Biochemist: The target is a phage tail protein from Methylobacterium: MAEFDIKGVTYRSGKMVGLTQIHVLRRAAPVIKPLFSGMATGMTPDVAGAIIEGLGELPDEKMNYILDHTLAVVEMKQDDQRWAKIKSTNGMAFMFDEIGRNGLLMLTISAYVLYDNYYPLFLEAPLLFSGGGQFQLPN

The starting minibinder is: HETPEEEREERREFRQQLKDGKKEELPRLKRLAAGADGEERRRLERAYRSIKEMNIEDVVDAIFD

This is the structural model for those sequences.
Amino acid sequence: MAEFDIKGVTYRSGKMVGLTQIHVLRRAAPVIKPLFSGMATGMTPDVAGAIIEGLGELPDEKMNYILDHTLAVVEMKQDDQRWAKIKSTNGMAFMFDEIGRNGLLMLTISAYVLYDNYYPLFLEAPLLFSGGGQFQLPN
Amino acid sequence: HETPEEEREERREFRQQLKDGKKEELPRLKRLAAGADGEERRRLERAYRSIKEMNIEDVVDAIFD
């Protein structure tokens, strides 16, 4: 699980199941280019902002699909150092009002999930589609 | 539920984003790698090669097929 901080609160991202990752990515074309930028720099405020902007350009149906699945794998660190899911088990409710009433926070959390879930895919793409390049490092 | 026409449009947009991302990020990665050294340079050079060698149509097919 990948940890990240937003305004002094620590979250962690799990992985969506593989089929869900495919369905989410199909809907998330506007975030592809920001994800490439993250390969160079990691998850910076500029990369996160670009992903958020891409999510905001989507039709509501696609944006809601992505939010529903990305937020379902997120936990928030509690004062006693335990982790709590931010979505209810059935996915119908937010367990914390400060998240459920803050659209920008939801998008920001989702952007970190998208980065964590799809960064490995872009690192592995050349191994899947290598065309016989001469300068390859051993894995 | 997506129609076949909606799926074709999603495929086209996804392809275009890959093309644009590759076009924009290769010069940036090359510049950053040239200004770096040690492990950071090797990381940036690996990222550069990964993007440069990516076959866009194979990625699109893997996601949509």

Structural biologist: Every structure and binding effect we discuss is inferred by computation, with none observed in an experiment.

Biochemist: The first round is G21->F, in the binder's first helix, where the glycine only grazes the target's K33 and F36. How would that change engagement with the target?

Structural biologist: It is predicted to weaken engagement, and the variant has no reliable bound position. A phenyl ring may need more room than this spot offers. The starting design remains the baseline, our best so far.

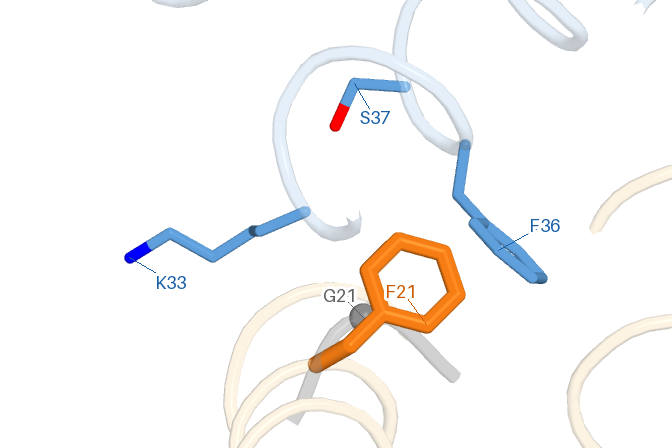
G21->F beside the target's K33, F36 and S37, with the old side chain in gray, the new one in orange and target residues in blue. These views use one predicted model apiece and draw its polar contacts as dashes; only those that persist from model to model count as bonds in the text.

Biochemist: F64, in the binder's third helix, rests against the target's R26. True or false: the F64->L variant binds less tightly than the baseline.

Structural biologist: True, much less tightly by prediction, and its placement becomes uncertain. An aromatic face can stack against arginine, which leucine probably cannot imitate. F64 stays.

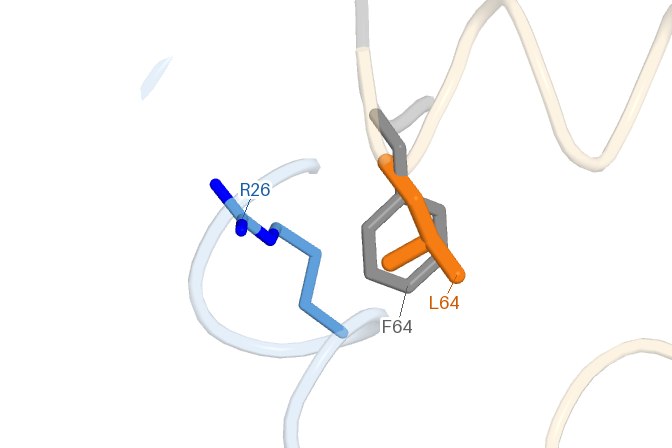
F64->L with the target's R26.

Biochemist: In the first helix, Q17 lies against the target's A29 and I32, while R28 skims its S37, A40 and T41. Should I expect Q17->I/R28->L to leave binding intact, or change it?

Structural biologist: Change it for the worse, the prediction says, so neither is kept. There is no dependable complex to inspect, and I can't separate the effect of the branched isoleucine from that of losing the arginine.

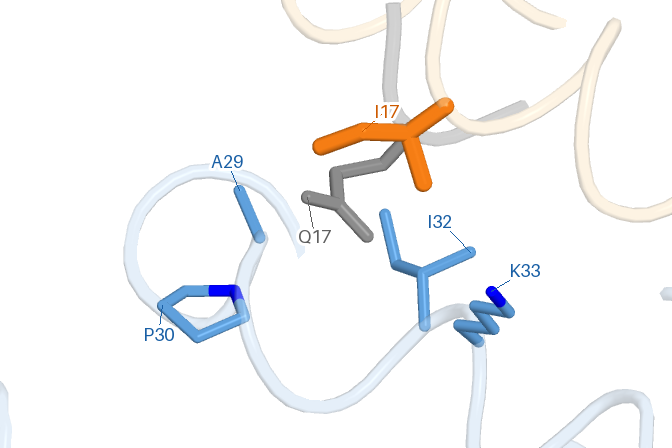
Q17->I among the target's A29, P30, I32 and K33.

Biochemist: L29, also in the first helix, touches the target's A40. What would L29->D do to engagement?

Structural biologist: Predicted engagement is essentially unchanged. The aspartate hardly reaches A40, suggesting that the leucine's contact contributes little. The baseline stands.

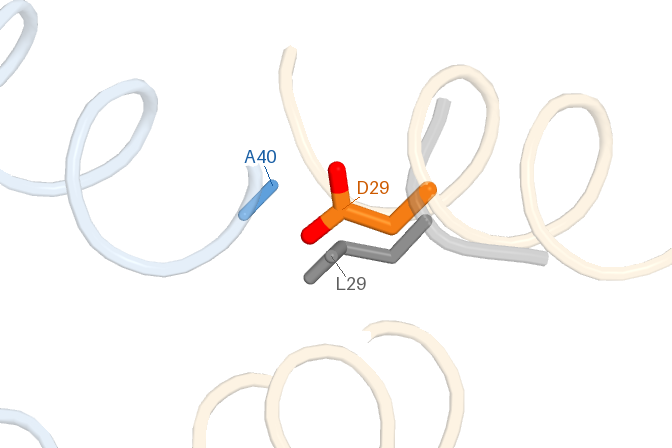
L29->D near the target's A40.

Biochemist: The binder's E13 meets the target's A29, and G21 sits lightly by its K33 and F36. True or false: E13->D/G21->Y loosens binding.

Structural biologist: True, the predicted loss is large, and both are dropped. No convincing bound arrangement emerges. A second aromatic at position 21 fits the idea of crowding, but the shortened acid at 13 could also contribute.

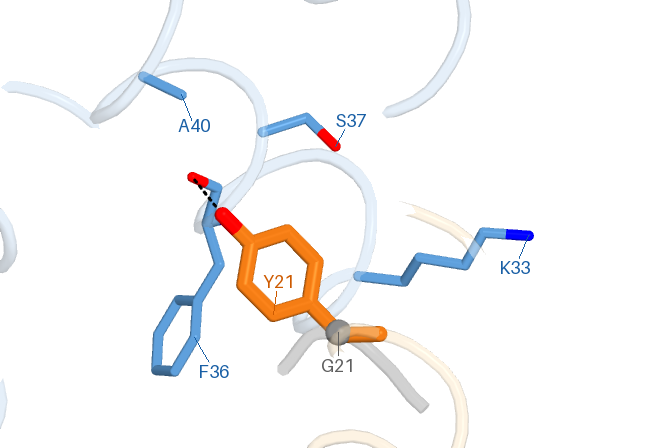
G21->Y with the target's K33, F36, S37 and A40.

Biochemist: E53, in the second helix, just brushes the target's P126, and F64 leans on its R26. Would E53->W/F64->E preserve binding or alter it?

Structural biologist: Alter it, greatly for the worse in the model, and the docking is unresolved. Glutamate could in principle pair with arginine, but nothing here suggests that compensates. Losing the ring may be explanation enough, though the tryptophan's part is unknown. Neither goes forward.

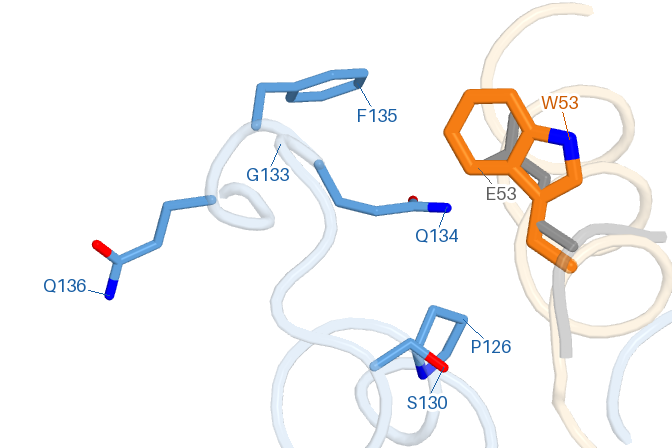
E53->W near the target's P126, S130, F135 and Q136.

Biochemist: The first helix's L18 nestles against the target's I32 and F36. How would L18->R affect engagement?

Structural biologist: It is expected to weaken it sharply, leaving no trustworthy binding geometry. Arginine likely brings a charge into a greasy patch with nothing to offset the cost of shedding water. L18 stays.

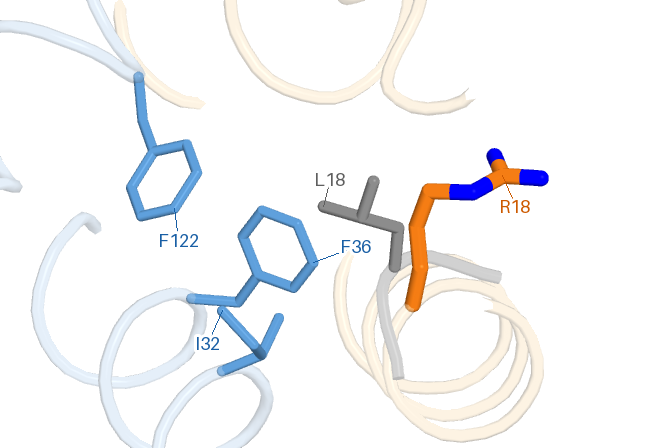
L18->R with the target's I32, F36 and F122.

Biochemist: Back to the binder's F64, against the target's R26. True or false: F64->M binds less tightly than the baseline.

Structural biologist: True, as computed, though the drop is smaller than with leucine. The complex is again uncertain. Flexible methionine might mimic some of the ring's packing, but the baseline keeps phenylalanine.

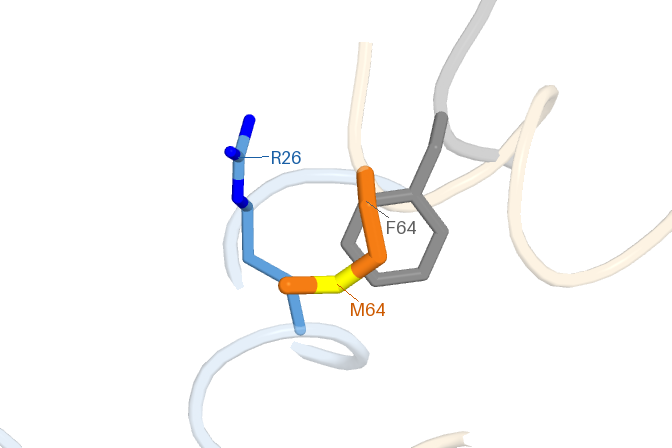
F64->M beside the target's R26.

Biochemist: L44, in the second helix, contacts the target's A40. Should I expect L44->I to leave binding intact, or change it?

Structural biologist: Change it, much for the better by prediction, and this becomes the baseline. Isoleucine still touches A40. Elsewhere, the binder's A47 reaches A40 as L29 leaves it, R46 meets the target's L123, and E2 forms a salt bridge with the target's R27. Branching nearer the backbone may reseat the helix, although the contact at 44 alone doesn't explain so large a gain.

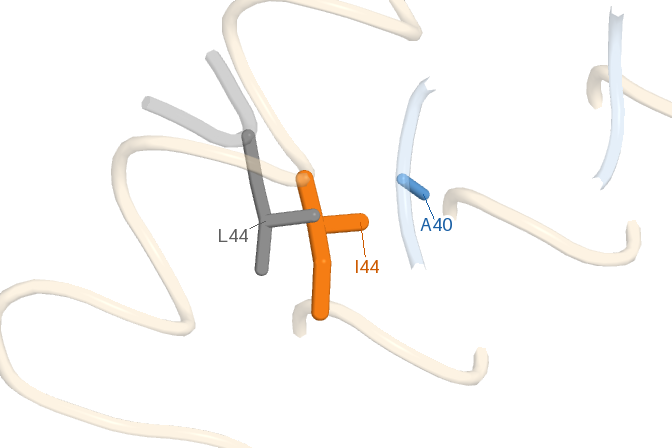
L44->I next to the target's A40.

Biochemist: The first helix's E25 lies on the target's F36 and S37, hydrogen bonding to the serine. What does E25->Q do to engagement?

Structural biologist: It weakens predicted engagement greatly. Glutamine keeps the packing but loses the hydrogen bond. The binder's new R46 and A47 contacts vanish too. Its E2 switches to the target's R26, while Q17 meets the target's K33 and S50 bonds to the backbone of F122. The charged carboxylate, a stronger acceptor than an amide, may hold the interface in register, so E25 stays.

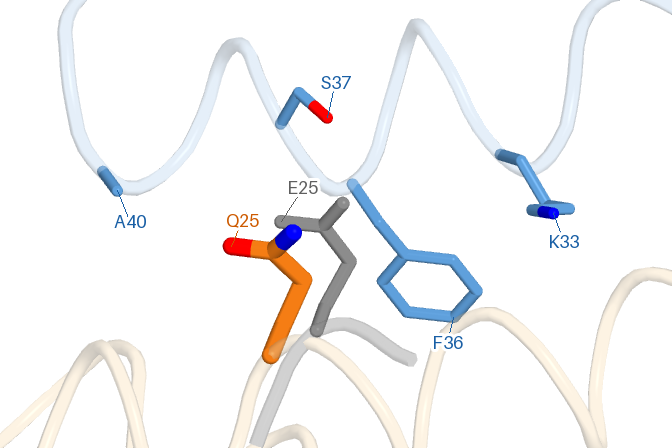
E25->Q with the target's K33, F36, S37 and A40.

Biochemist: Its neighbor E24 makes a salt bridge with the target's K33. True or false: E24->D reduces affinity.

Structural biologist: False; computed affinity is roughly equal. Aspartate keeps the bridge and also rests against the lysine, so charge seems to matter more than reach. The baseline retains E24.

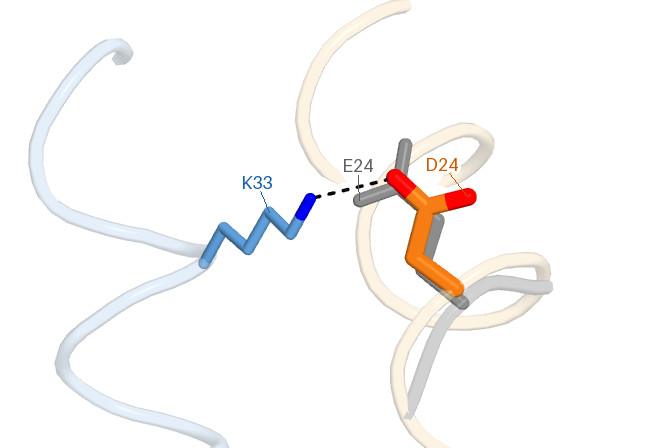
E24->D facing the target's K33.

Biochemist: E10, in the first helix, packs and pairs with the target's K62. S50, in the second, touches the target's L123 and P126 and hydrogen bonds to the L123 backbone. Does E10->W/S50->A leave binding intact?

Structural biologist: It improves predicted binding, and both join the baseline. Tryptophan lies against the target's R26, R27 and K62, while alanine keeps only L123. The binder's E13 takes over the salt bridge to K62, E2 pairs with R26, and R28 hydrogen bonds to the target's S37. A broad ring suits long basic side chains, and alanine favors helices, but I can't credit either replacement alone.

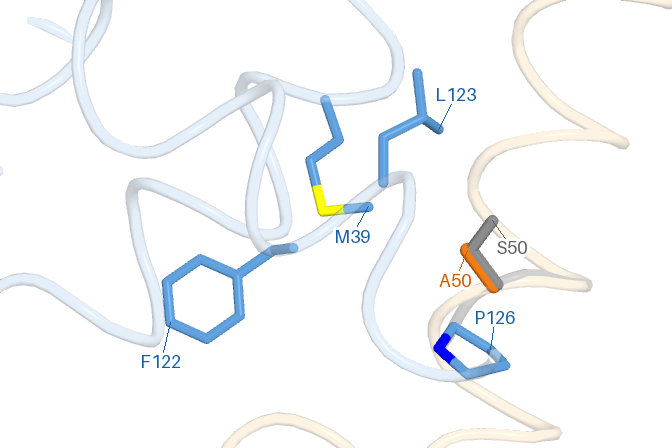
S50->A among the target's M39, F122, L123 and P126.

Biochemist: In this baseline, L18 touches the target's I32. How would L18->R change engagement now?

Structural biologist: The modelled engagement again falls steeply, with no settled placement. The charge still appears unwelcome beside this hydrophobic surface, and leucine is retained.

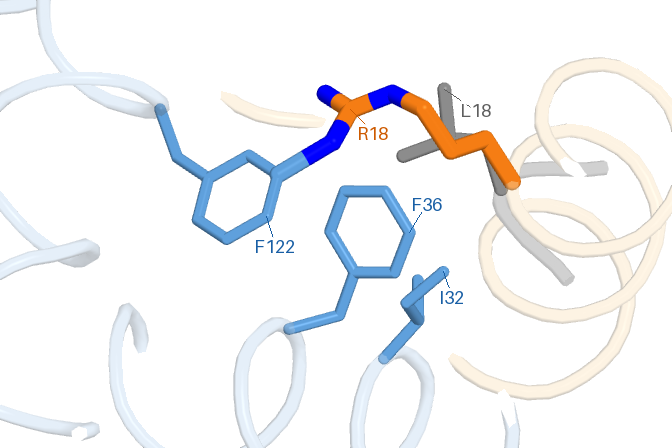
L18->R near the target's I32, F36 and F122.

Biochemist: D20, in the first helix, has no consistent target contact, while the second helix's I51 sits on the target's F36 and M39. True or false: D20->E/I51->V binds less tightly.

Structural biologist: True, far less tightly in the prediction, so both are discarded. E20 gains packing and a salt bridge with the target's K33, and valine still reaches F36 and M39, but the binder's E25 and R28 lose their hold on S37. Losing that anchor could explain the drop, though either replacement might be responsible.

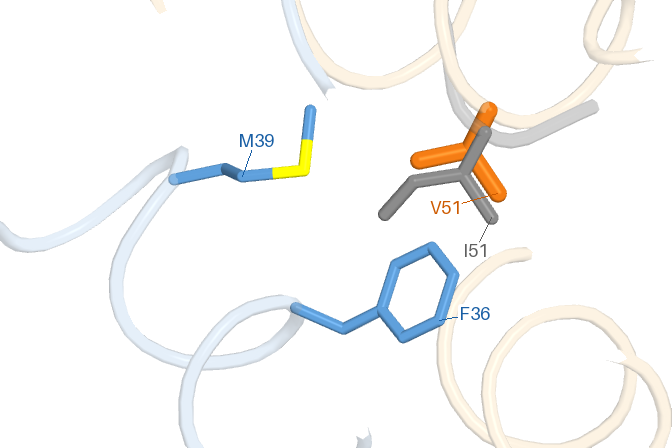
I51->V against the target's F36 and M39.

Biochemist: The binder's F64 still lies along the target's R26. Should I expect F64->N to preserve binding, or change it?

Structural biologist: Expect a large predicted change for the worse, with no credible docking. A small polar amide presumably cannot cover the arginine as the ring does. The baseline holds.

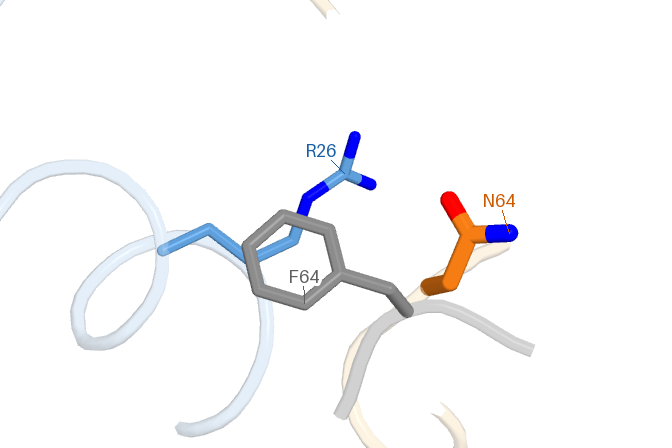
F64->N with the target's R26.

Biochemist: D58, in the third helix, touches the target's F129. How would D58->V affect engagement?

Structural biologist: It lowers computed engagement. Valine still meets F129, but the binder's A62 loses its contact with that ring. Valine is a fairly poor helix former and may shift this segment, so D58 stays.

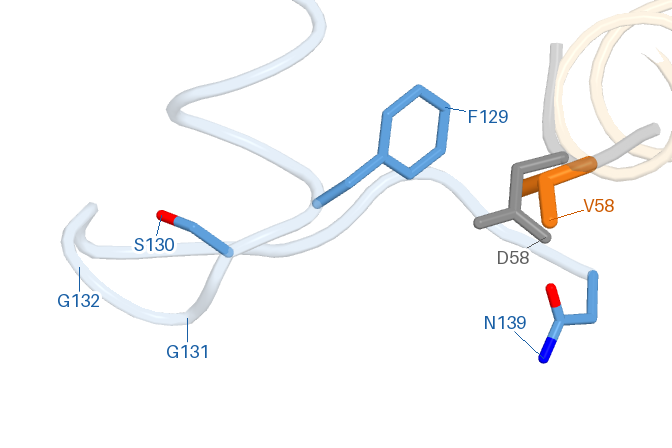
D58->V near the target's F129, S130, G131 and G132.

Biochemist: The binder's Q17 rests on the target's A29 and I32. True or false: Q17->A binds less tightly than the baseline.

Structural biologist: False; it is predicted to bind more tightly and becomes the baseline. Alanine keeps both contacts, although the binder's L18 no longer touches I32. A small, helix-friendly residue may fit this close approach more comfortably. That is compatible with the earlier isoleucine result, though R28 also changed there.

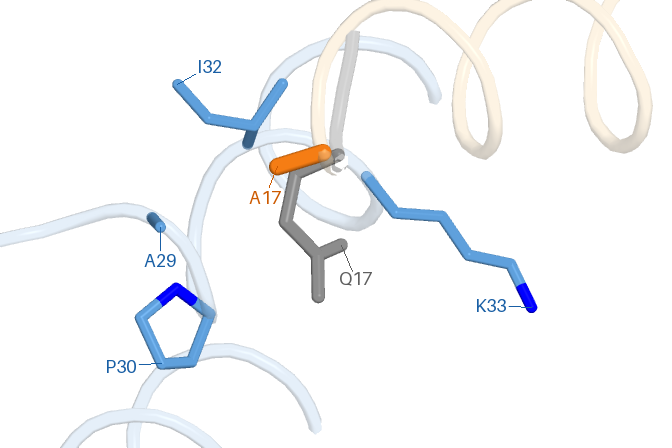
Q17->A with the target's A29, P30, I32 and K33.

Biochemist: E24 packs and pairs with the target's K33, and the third helix's V59 touches its F129. Would E24->D/V59->M leave binding intact, or change it?

Structural biologist: Leave it about intact, according to the model. Aspartate maintains both interactions with K33, and methionine trades F129 for the target's F122. One aromatic partner seems about as useful as the other, and the baseline is unchanged.

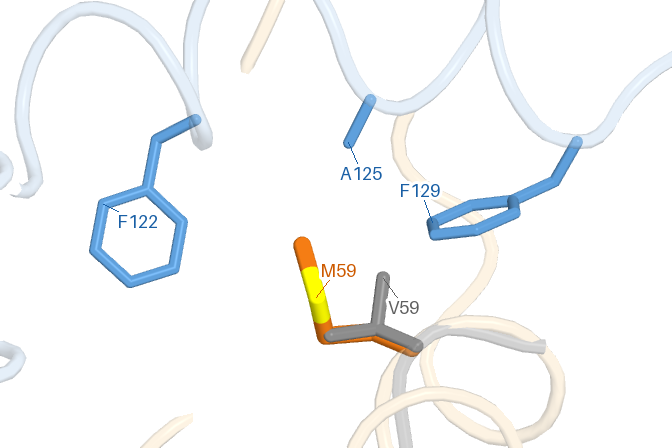
V59->M among the target's F122, A125 and F129.

Biochemist: And V59->M alone, again starting from the valine on the target's F129? How would engagement change?

Structural biologist: Predicted engagement stays about level. Methionine now reaches the target's L121, F122 and F129, but the wider contact brings no clear gain, perhaps because immobilizing a flexible side chain has a cost. V59 stays.

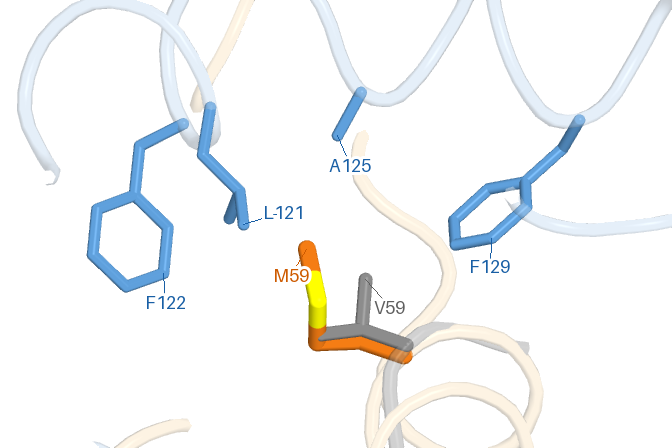
V59->M with the target's L121, F122, A125 and F129.

Biochemist: Which design comes out best overall?

Structural biologist: The one carrying E10->W/Q17->A/L44->I/S50->A. Its predicted binding is far better than the starting design's, and its interface is modelled with confidence. The sequence is: HETPEEEREWRREFRQALKDGKKEELPRLKRLAAGADGEERRRIERAYRAIKEMNIEDVVDAIFD

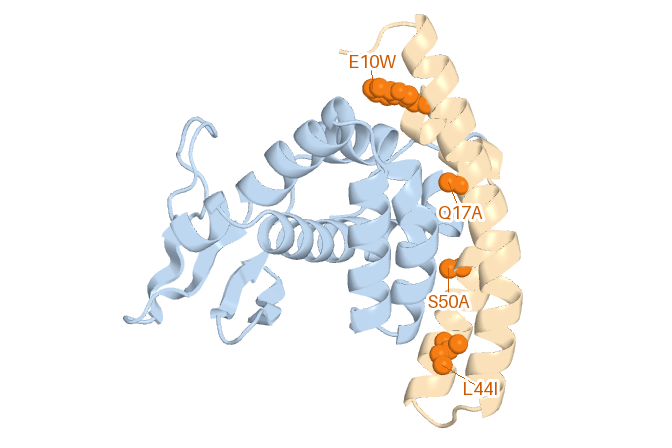
The whole final complex, with the target in pale blue, the binder in pale orange and side chains that differ from the start as orange spheres.

Biochemist: So what does this target want from a binder?

Structural biologist: The predictions favor closely fitted nonpolar side chains along its helices. The binder's F14 and I63 cover the target's L25, a small A17 faces A29 and I32, I51 and M54 meet F36, and I44 and A47 meet A40. Of these, single replacements support alanine at 17 and isoleucine at 44. The target's R26 appears to need an aromatic partner at binder position 64. W10, against the target's R27 and K62, and A50, against its L123, are favored as a pair.

Among polar contacts, the predictions favor glutamate at binder position 25, bonded to the target's S37 alongside R28. Either acid at 24 serves the target's K33, and E2, E13 and R46 pair with its R26, K62 and E124. Near the target's F129, position 58 prefers aspartate to valine, while 59 accepts valine or methionine.

They argue against large rings at binder position 21, arginine at 18, neutralizing E25 and giving up the ring at 64. An added salt bridge or broader packing is not enough to expect tighter binding, especially if the hydrogen bonds to the target's S37 are lost.